Mutating a nanobody against an NAD(P)-binding domain-containing protein

The target was an NAD(P)-binding domain-containing protein from leotiomyceta.

Target sequence (possibly a single domain): MASLRVLIFGGNGGIGQLIVDSMLTRSWHVTSVIRDSRQKADALRLGPKKGPKADILVCDLARMKDEDASKILTQVKPNYVVFAAGSMTNVNAVDRDAAKKIIKAAVSTLEVTKFLMISFPASRRKKAPWWDNTDYQAFLDETRAYPEIAEAKLNADEYLVAMAKQRNDESPDSFQAISLRPSWLSNAPSGRVHLGKTKFSGRVSRADVAAVAVSLLSRSDASGWFDLVDGSDDVESAVNNAVQNNLNSIHGEDLEQMYCKVR

Starting nanobody, numbered sequentially along the chain: QVQLVESGGGSVQAGGSLRLSCAASGVREGIFPNGWFRQAPGKQREFVAAIGRSDDFTYYADSVKGRFTITRDNAKNTMYLQMDSLKPEDTAVYYCNAIYYDDDGGFARYWGQGTQVTVSS

Here is the predicted structure of the unmutated complex.
């Protein structure tokens, strides 16, 4: 049986470990990219005790070159790519530049049909039409408080949108691009969520982020931006509702402006 | 375990000044004291001021602009809020927050316990 191959960047991070663990439990073949060889032992502990383990690649994303991204994609030949990395000290090198290099390599690799990136709700330019005034004011306050991080994440998010459009213009329905956009993270146990077009401020556990990520990747019809907070729905119901009702939080953004940046 | 400790609250007459401090401890690399919020009785917590990773990026709520100044001492991992020309409507519990943004691409937020500021007319 041909196995599903997933390549994850940031697989040893808090969200990344939970995603890797879930994918291994589903018997997906996982290649996890970690920053440093000293993290190998922790990375190899993931998954069921008597089940598959991830293949490990070491790559410092802060120093990644275009050819590094292309080499990794060519070596691994994944079906899905996940980007769950970030760096407080190297935001532009990791959250912007490495993400964009990996997106470019993924779009150029025909075997890749899905790309999921961890972003956040402040990664947007315009007021979301479903926000009330309190939500919009929180967005303004927080984007001005974290301008470097917000700009880096937004640059990568918009690049993914534009590159996915290019790929799908050339080969229709060949590429699902997902920006999963959790609010403030916690380490609380799995709970209930609200996914899609949510309020701006909220909390969500890393466990729920990972569960939603894997559920979205398991679908053939999930594309777009999905904001994520604690809420009242179980994960599978939240994902079904967001996809079936097209609760894409990109609504209100200028898509043509995004597309122009890659031409 | 992340701990944020506010200090410097108290009672003052309108027109007076107070200086709040927020010291961060018990954190690994990546904790970033970032902002001040406040909550008056019966109201929602509201934004007051923020400071970016560079001191060049400060931002204030309109209600405090020109009266409050946020600063940070990165060597001490301590953030300050200088509050001048205080008004009775500034009465609230003031909370500092920090963000934690590490290698998982998401944000966590930590809150202090709060410090009471009371401004009498």
């Amino acid at each position: 049986m041909a196995s599903l191959r997933v390549l994850i960047f940031g697989g040893n991070g808090g969200i990344g470990q939970l995603i890797v663990d879930s994918m291994l439990t589903r018997s997906w073949h996982v290649t996890s990219v970690i920053r440093d060889s000293r993290q190998k032992a922790d990375a190899l502990r993931l998954g069921p005790k008597k089940g598959p383990k991830a293949d490990i690649l070491v790559c410092d994303l802060a120093r990644m070159k275009d050819e590094d991204a292309s080499k990794i994609l060519t070596q691994v030949k994944p079906n899905y790519v996940v980007f769950a990395a970030g760096s407080m000290t190297n935001v532009n090198a990791v959250d912007r530049d490495a993400a964009k290099k990996i997106i470019k390599a993924a779009v150029s690799t025909l075997e890749v049909t899905k790309f999921l990136m961890i972003s956040f709700p402040a990664s947007r330019r315009k007021k979301a039409p479903w926000w009330d005034n309190t939500d919009y004011q929180a967005f303004l306050d927080e984007t001005r408080a974290y301008p470097e991080i917000a700009e880096a994440k937004l640059n990568a998010d918009e690049y993914l949108v534009a590159m996915a459009k290019q790929r799908n213009d050339e080969s229709p329905d060949s590429f699902q691009a997902i920006s999963l956009r959790p609010s403030w993270l916690s380490n609380a146990p799995s709970g209930r969520v609200h996914l899609g077009k949510t309020k701006f401020s909220g909390r969500v556990s890393r466990a729920d982020v990972a569960a939603v990520a894997v559920s979205l990747l398991s679908r053939s019809d999930a594309s777009g931006w999905f904001d994520l907070v604690d809420g009242s729905d179980d994960v599978e119901s939240a994902v079904n509702n967001a996809v079936q009702n097209n609760l894409n939080s990109i609504h209100g953004e200028d898509l043509e402006q995004m597309y122009c940046k890659v031409r | 375990q992340v701990q944020l400790v506010e200090s410097g609250g108290g009672s003052v007459q309108a027109g007076g000044s107070l200086r709040l401090s927020c010291a961060a401890s018990g954190v690994r690399e990546g904790i970033f004291p970032n902002g001040w919020f406040r909550q008056a009785p019966g109201k929602q917590r509201e934004f007051v001021a923020a400071i970016g990773r560079s001191d060049d990026f400060t931002y204030y709520a309109d209600s405090v602009k020109g009266r409050f100044t946020i600063t940070r001492d990165n060597a001490k991992n301590t953030m300050y809020l200088q509050m001048d020309s205080l008004k009775p409507e500034d009465t609230a519990v003031y909370y500092c927050n920090a963000i934690y943004y590490d290698d998982d691409g998401g944000f966590a937020r930590y809150w202090g316990q709060g410090t009471q500021v009371t401004v009498s007319s």

All structures and binding effects described here were predicted by computation, and none was measured.

The first design added S54E+G105L+R109F to the starting nanobody, the initial reference, and the predicted effect was strongly negative. Before the change, S54 in CDR2 only grazed the target's E148. In CDR3, the G105 backbone hydrogen-bonded to target K153, while R109 formed a salt bridge with target E142 and lay against W184. The mutant could not be placed reliably on the target. Crowding at the glycine site and loss of the salt bridge are both plausible causes.

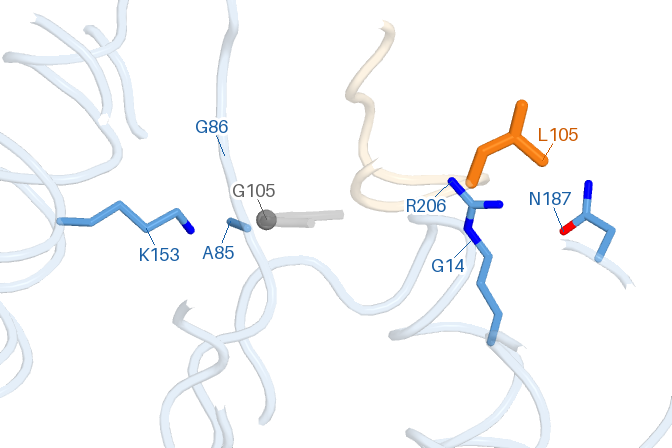
G105L laid onto the reference pose, with the old residue in gray, the new one in orange and target residues, including G86 and K153, in blue. Only one of the repeated predictions is pictured each time, with dashes for its possible hydrogen bonds; the text follows the consensus of the predictions, so the two can differ.

Next came F32I+F57M+Y59W, with a negative predicted effect. In CDR1, isoleucine did not keep F32's contact with target M88, and the nanobody's R53 also stopped packing there. In CDR2, position 57 shifted from target P147 to E148. Tryptophan at 59 took over P147 but gave up the tyrosine's hydrogen bonds to target D141 and R144. Any of these changes could have contributed.

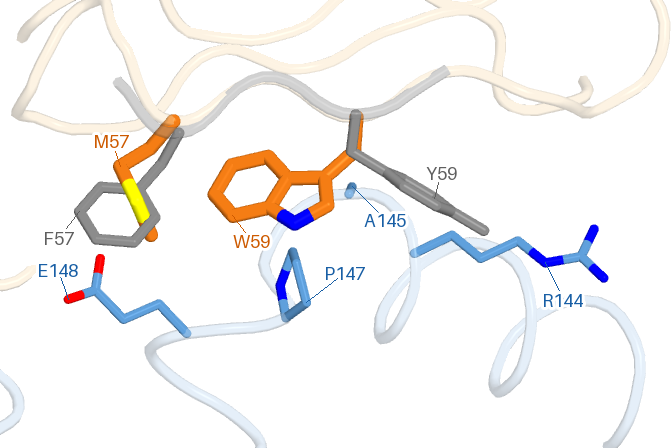
Y59W and F57M near target R144, P147 and E148, with the old nanobody laid onto the new pose.

For Y101R in CDR3, the predicted effect was positive, and this design became the reference. Tyrosine had rested on the target loop from G86 to M88 and hydrogen-bonded to D95 and K153. Arginine stayed on that loop, formed a salt bridge with D95 and hydrogen-bonded to the S87 backbone. Elsewhere some packing was lost, but new hydrogen bonds joined the nanobody's N97, D103 and D104 to the target's Y146, Q39 and G86, respectively. These polar gains apparently outweighed having a positive charge close to K153.

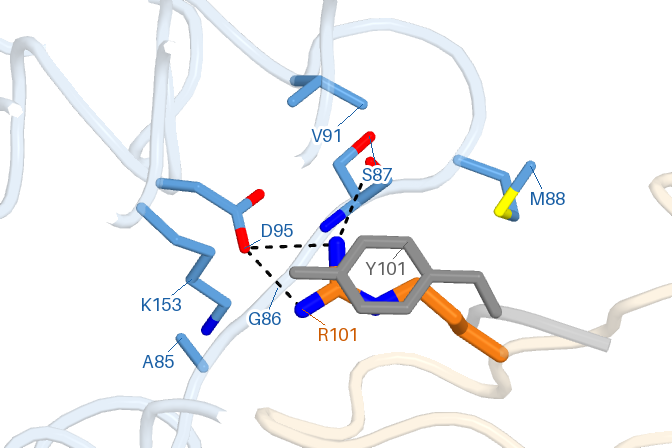
Y101R with target S87, M88, D95 and K153.

Lysine at the same position, R101K, had a negative predicted effect. It kept the salt bridge to target D95 and still sat near K153, but the hydrogen bond to the S87 backbone disappeared, as did the one between nanobody D103 and target Q39. Charge alone thus seems insufficient. Arginine's broad guanidinium group can engage a carboxylate and a backbone carbonyl at once, which is harder for lysine's compact tip.

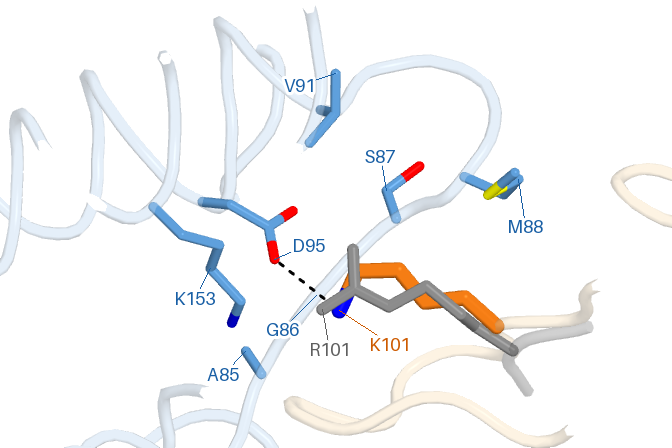
R101K with target S87, D95 and K153.

The predicted effect of D104M was strongly negative. This CDR3 aspartate had nestled against target G14 and I15, hydrogen-bonded to the I15 backbone and formed a salt bridge with R206. With methionine, no dependable binding arrangement emerged. Because this was a lone mutation, it suggests that the short, charged side chain was an anchor that a longer, greasy one could not replace.

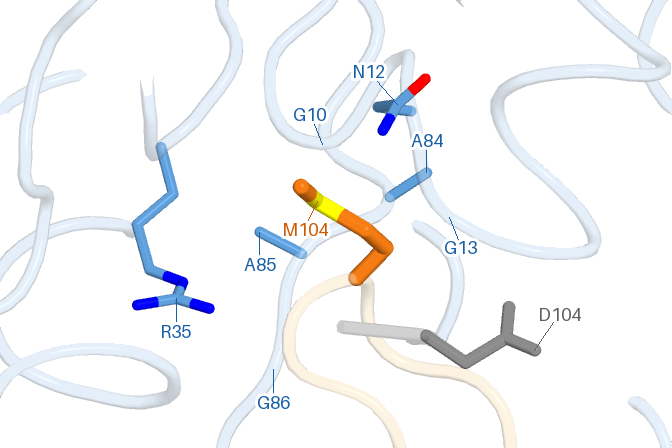
D104M with target G13, R35 and G86.

R109Y also carried a negative predicted effect. Tyrosine preserved the contact with target W184 and added one with Y146, but lost the salt bridge to E142. In this reference, the extra aromatic packing appears to have been worth less than the charge pair.

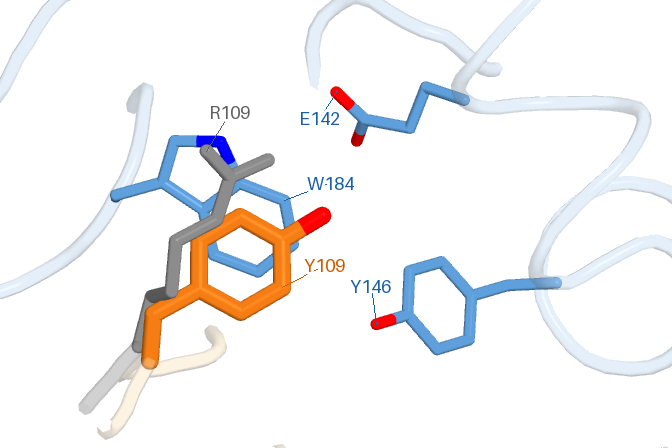
R109Y with target E142, Y146 and W184.

With D103H+D104W+G106Q, the predicted effect was large and negative. The mutations removed D103's salt bridge to target R35 and hydrogen bond to Q39, along with D104's pairing with target R206. They also put a side chain on G106, which had lightly brushed target I15, I118 and L185. The resulting pose was too uncertain to interpret, although the outcome fit the earlier sensitivity of D104.

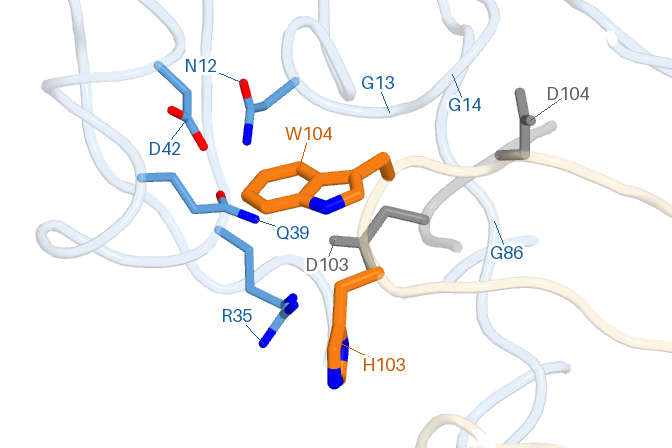
D104W and D103H laid onto the reference pose, near target G14, R35 and Q39.

F32E+G105A+A108E gave a positive predicted effect and was carried forward as the reference. Alanine at 105 kept the glycine's backbone hydrogen bonds to target A84 and K153 while adding packing against A84 and I118. Glutamate at 108, where alanine had hardly reached the target, lay against L185 and formed a salt bridge with R206, already the partner of nanobody D104. Position 32 had no stable contact just before or after the change. The framework's Q44 and F47 gained contacts, while some made by F57, Y59 and D104 fell away. The added methyl group and salt bridge are both plausible contributors, but neither was tested alone.

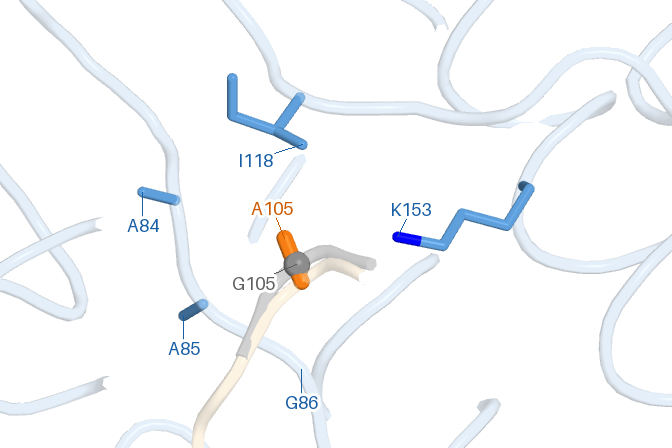
G105A with target A84, I118 and K153.

The combination E32L+R101I+E108S had a strongly negative predicted effect. Isoleucine still touched the target loop from G86 to M88, but could offer neither the salt bridge to D95 nor the hydrogen bond to S87. Serine reduced the salt bridge with target R206 to a hydrogen bond, and position 32 remained disengaged. The lost charge pairs are the likeliest explanation, though their shares cannot be separated.

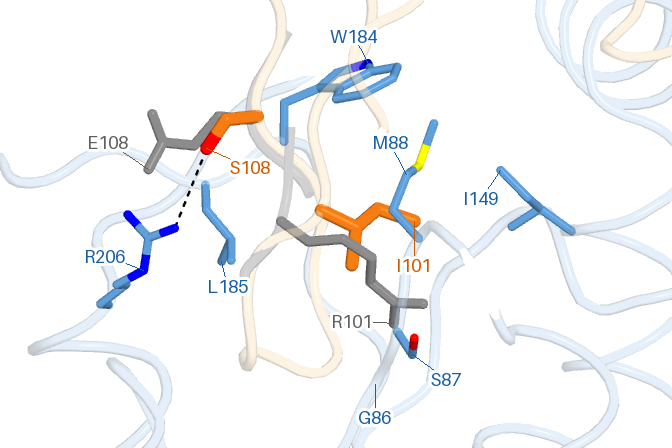
R101I and E108S with target S87, M88, L185 and R206.

For G52Y in CDR2, the predicted effect was roughly neutral, so the reference kept its glycine. Tyrosine reached target E148 and I149 from a position that had made no lasting contact, while the neighboring nanobody R53 lost its packing against target T89. The gain and the loss may have cancelled out.

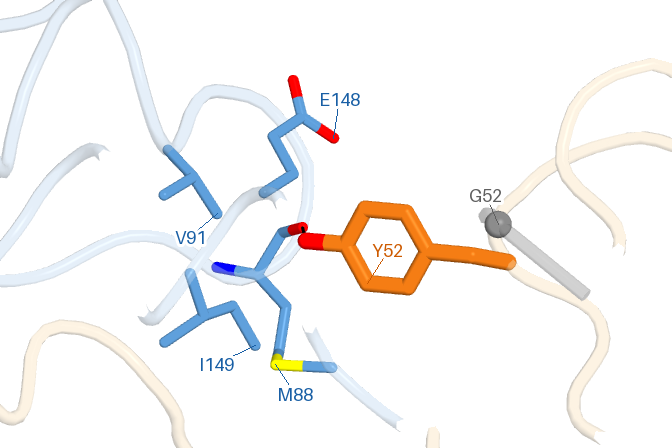
G52Y with target M88, E148 and I149.

R101Y+D104L+R109Y produced a large negative predicted effect, and no trustworthy pose was found. The design removed the charges that paired R101 with target D95 and D104 with target R206. It also replaced R109, which by then only rested against target W184. Each position had already fared worse with the same or a similar residue, so the penalties may have accumulated.

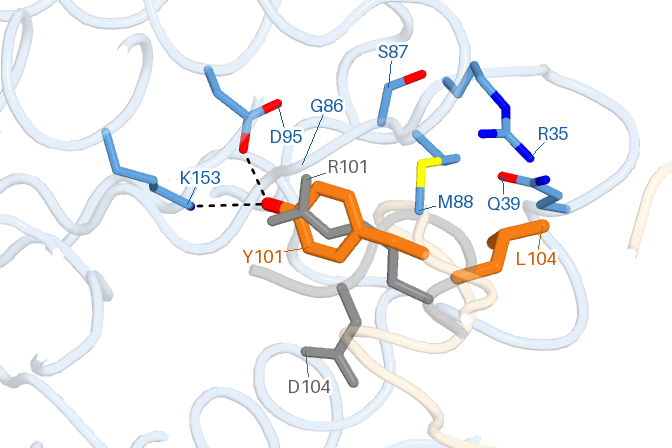
R101Y and D104L with target R35, G86, D95 and K153.

Introducing proline into CDR3 with I99P had a negative predicted effect. Both residues packed against target M88, Y146 and W184, so the local contacts do not explain it. Proline restricts the backbone and removes an amide hydrogen, which may have altered how the nanobody sat. Consistent with that, its Q44 lost contact with target T134, and its F47 lost a backbone hydrogen bond to target D141.

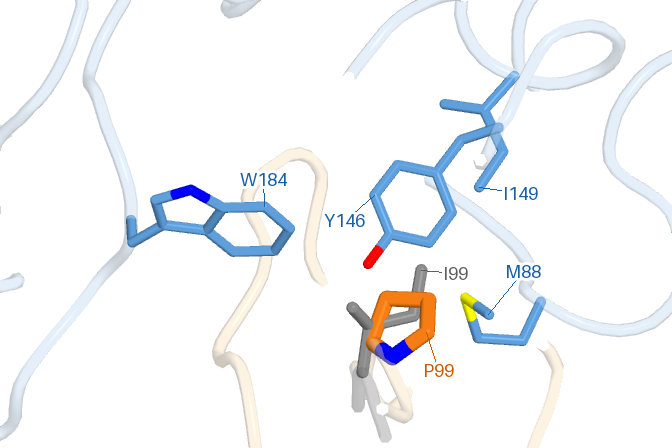
I99P with target M88, Y146 and W184.

The predicted effect of A105W was strongly negative. Tryptophan touched target D95, I118, S119 and K153, but the backbone hydrogen bonds to A84 and K153 were gone. Glycine and alanine had both allowed those bonds, which suggests that the site has room for a methyl group while a bulky ring displaces the backbone.

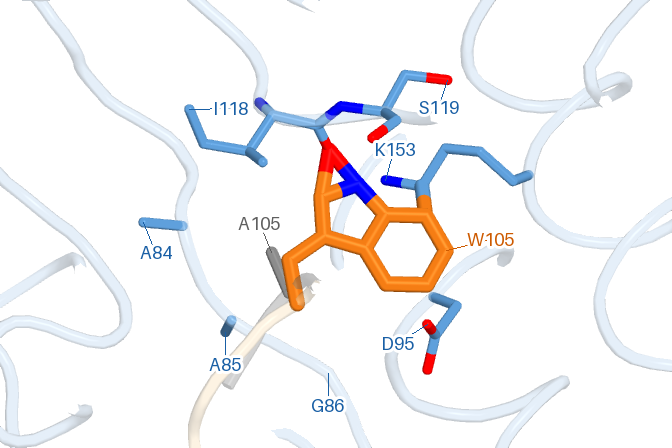
A105W with target A84, D95, I118 and K153.

F57S had a positive predicted effect and joined the reference. Neither the phenylalanine at that stage nor the serine made a consistent target contact, and nanobody R53 lost its packing against target T89, so the contacts do not account for the gain. Possibly a small polar residue suited this CDR2 position better than an unused hydrophobic ring.

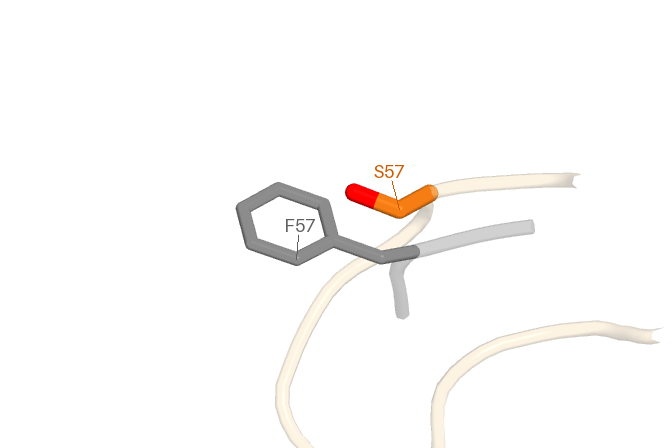
F57S, with no target residue close enough to be drawn.

For R101Y+A105Y+E108I, the predicted effect was strongly negative, and the complex could not be modelled with confidence. The mutations removed the side chains that formed salt bridges from R101 to target D95 and from E108 to target R206. They also placed a large ring where alanine had fitted against target A84 and I118. Lost charge pairing and crowding may both have played a part.

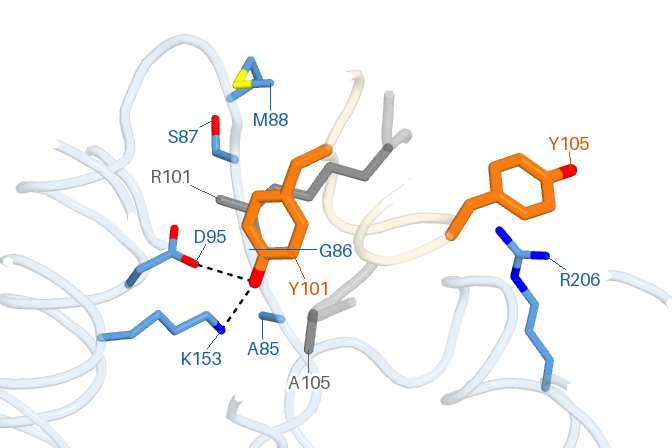
R101Y and A105Y with target G86, D95, K153 and R206.

The best design overall carried F32E+F57S+Y101R+G105A+A108E. Its predicted binding was far better than that of the starting nanobody, and its interface was modelled with confidence.

Final sequence: QVQLVESGGGSVQAGGSLRLSCAASGVREGIEPNGWFRQAPGKQREFVAAIGRSDDSTYYADSVKGRFTITRDNAKNTMYLQMDSLKPEDTAVYYCNAIYRDDDAGFERYWGQGTQVTVSS

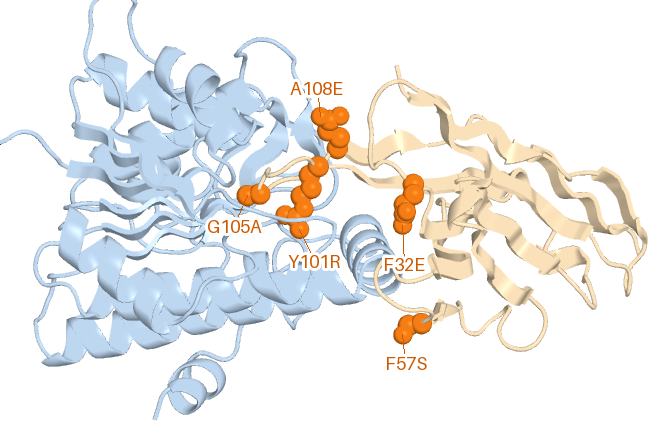
The final complex, with the target in pale blue, the nanobody in pale orange and the side chains that differ from the start as orange spheres.

Against this target, the predictions favor a CDR3 that matches the target's charges and hydrogen-bonds to its backbone. The clearest preferences are arginine at 101, facing target D95 and S87, and aspartate at 104, facing target G14, I15 and R206. Acidic residues at 103 and 108 pair with target R35 and R206, although they were only changed alongside other mutations. Position 105 is best kept small, with alanine fitting against target A84 and I118, and arginine was preferred to tyrosine at 109.

Around these polar contacts, the nanobody's I99 and F107 supply hydrophobic packing against target M88 and W184, while its F47 and Y59 cover the target stretch from D141 to P147. Serine is favored over phenylalanine at 57. The predictions argue against bulk at 105, proline at 99, and trading the CDR3 salt bridges for hydrophobic or aromatic side chains, even when the replacement touches more of the target.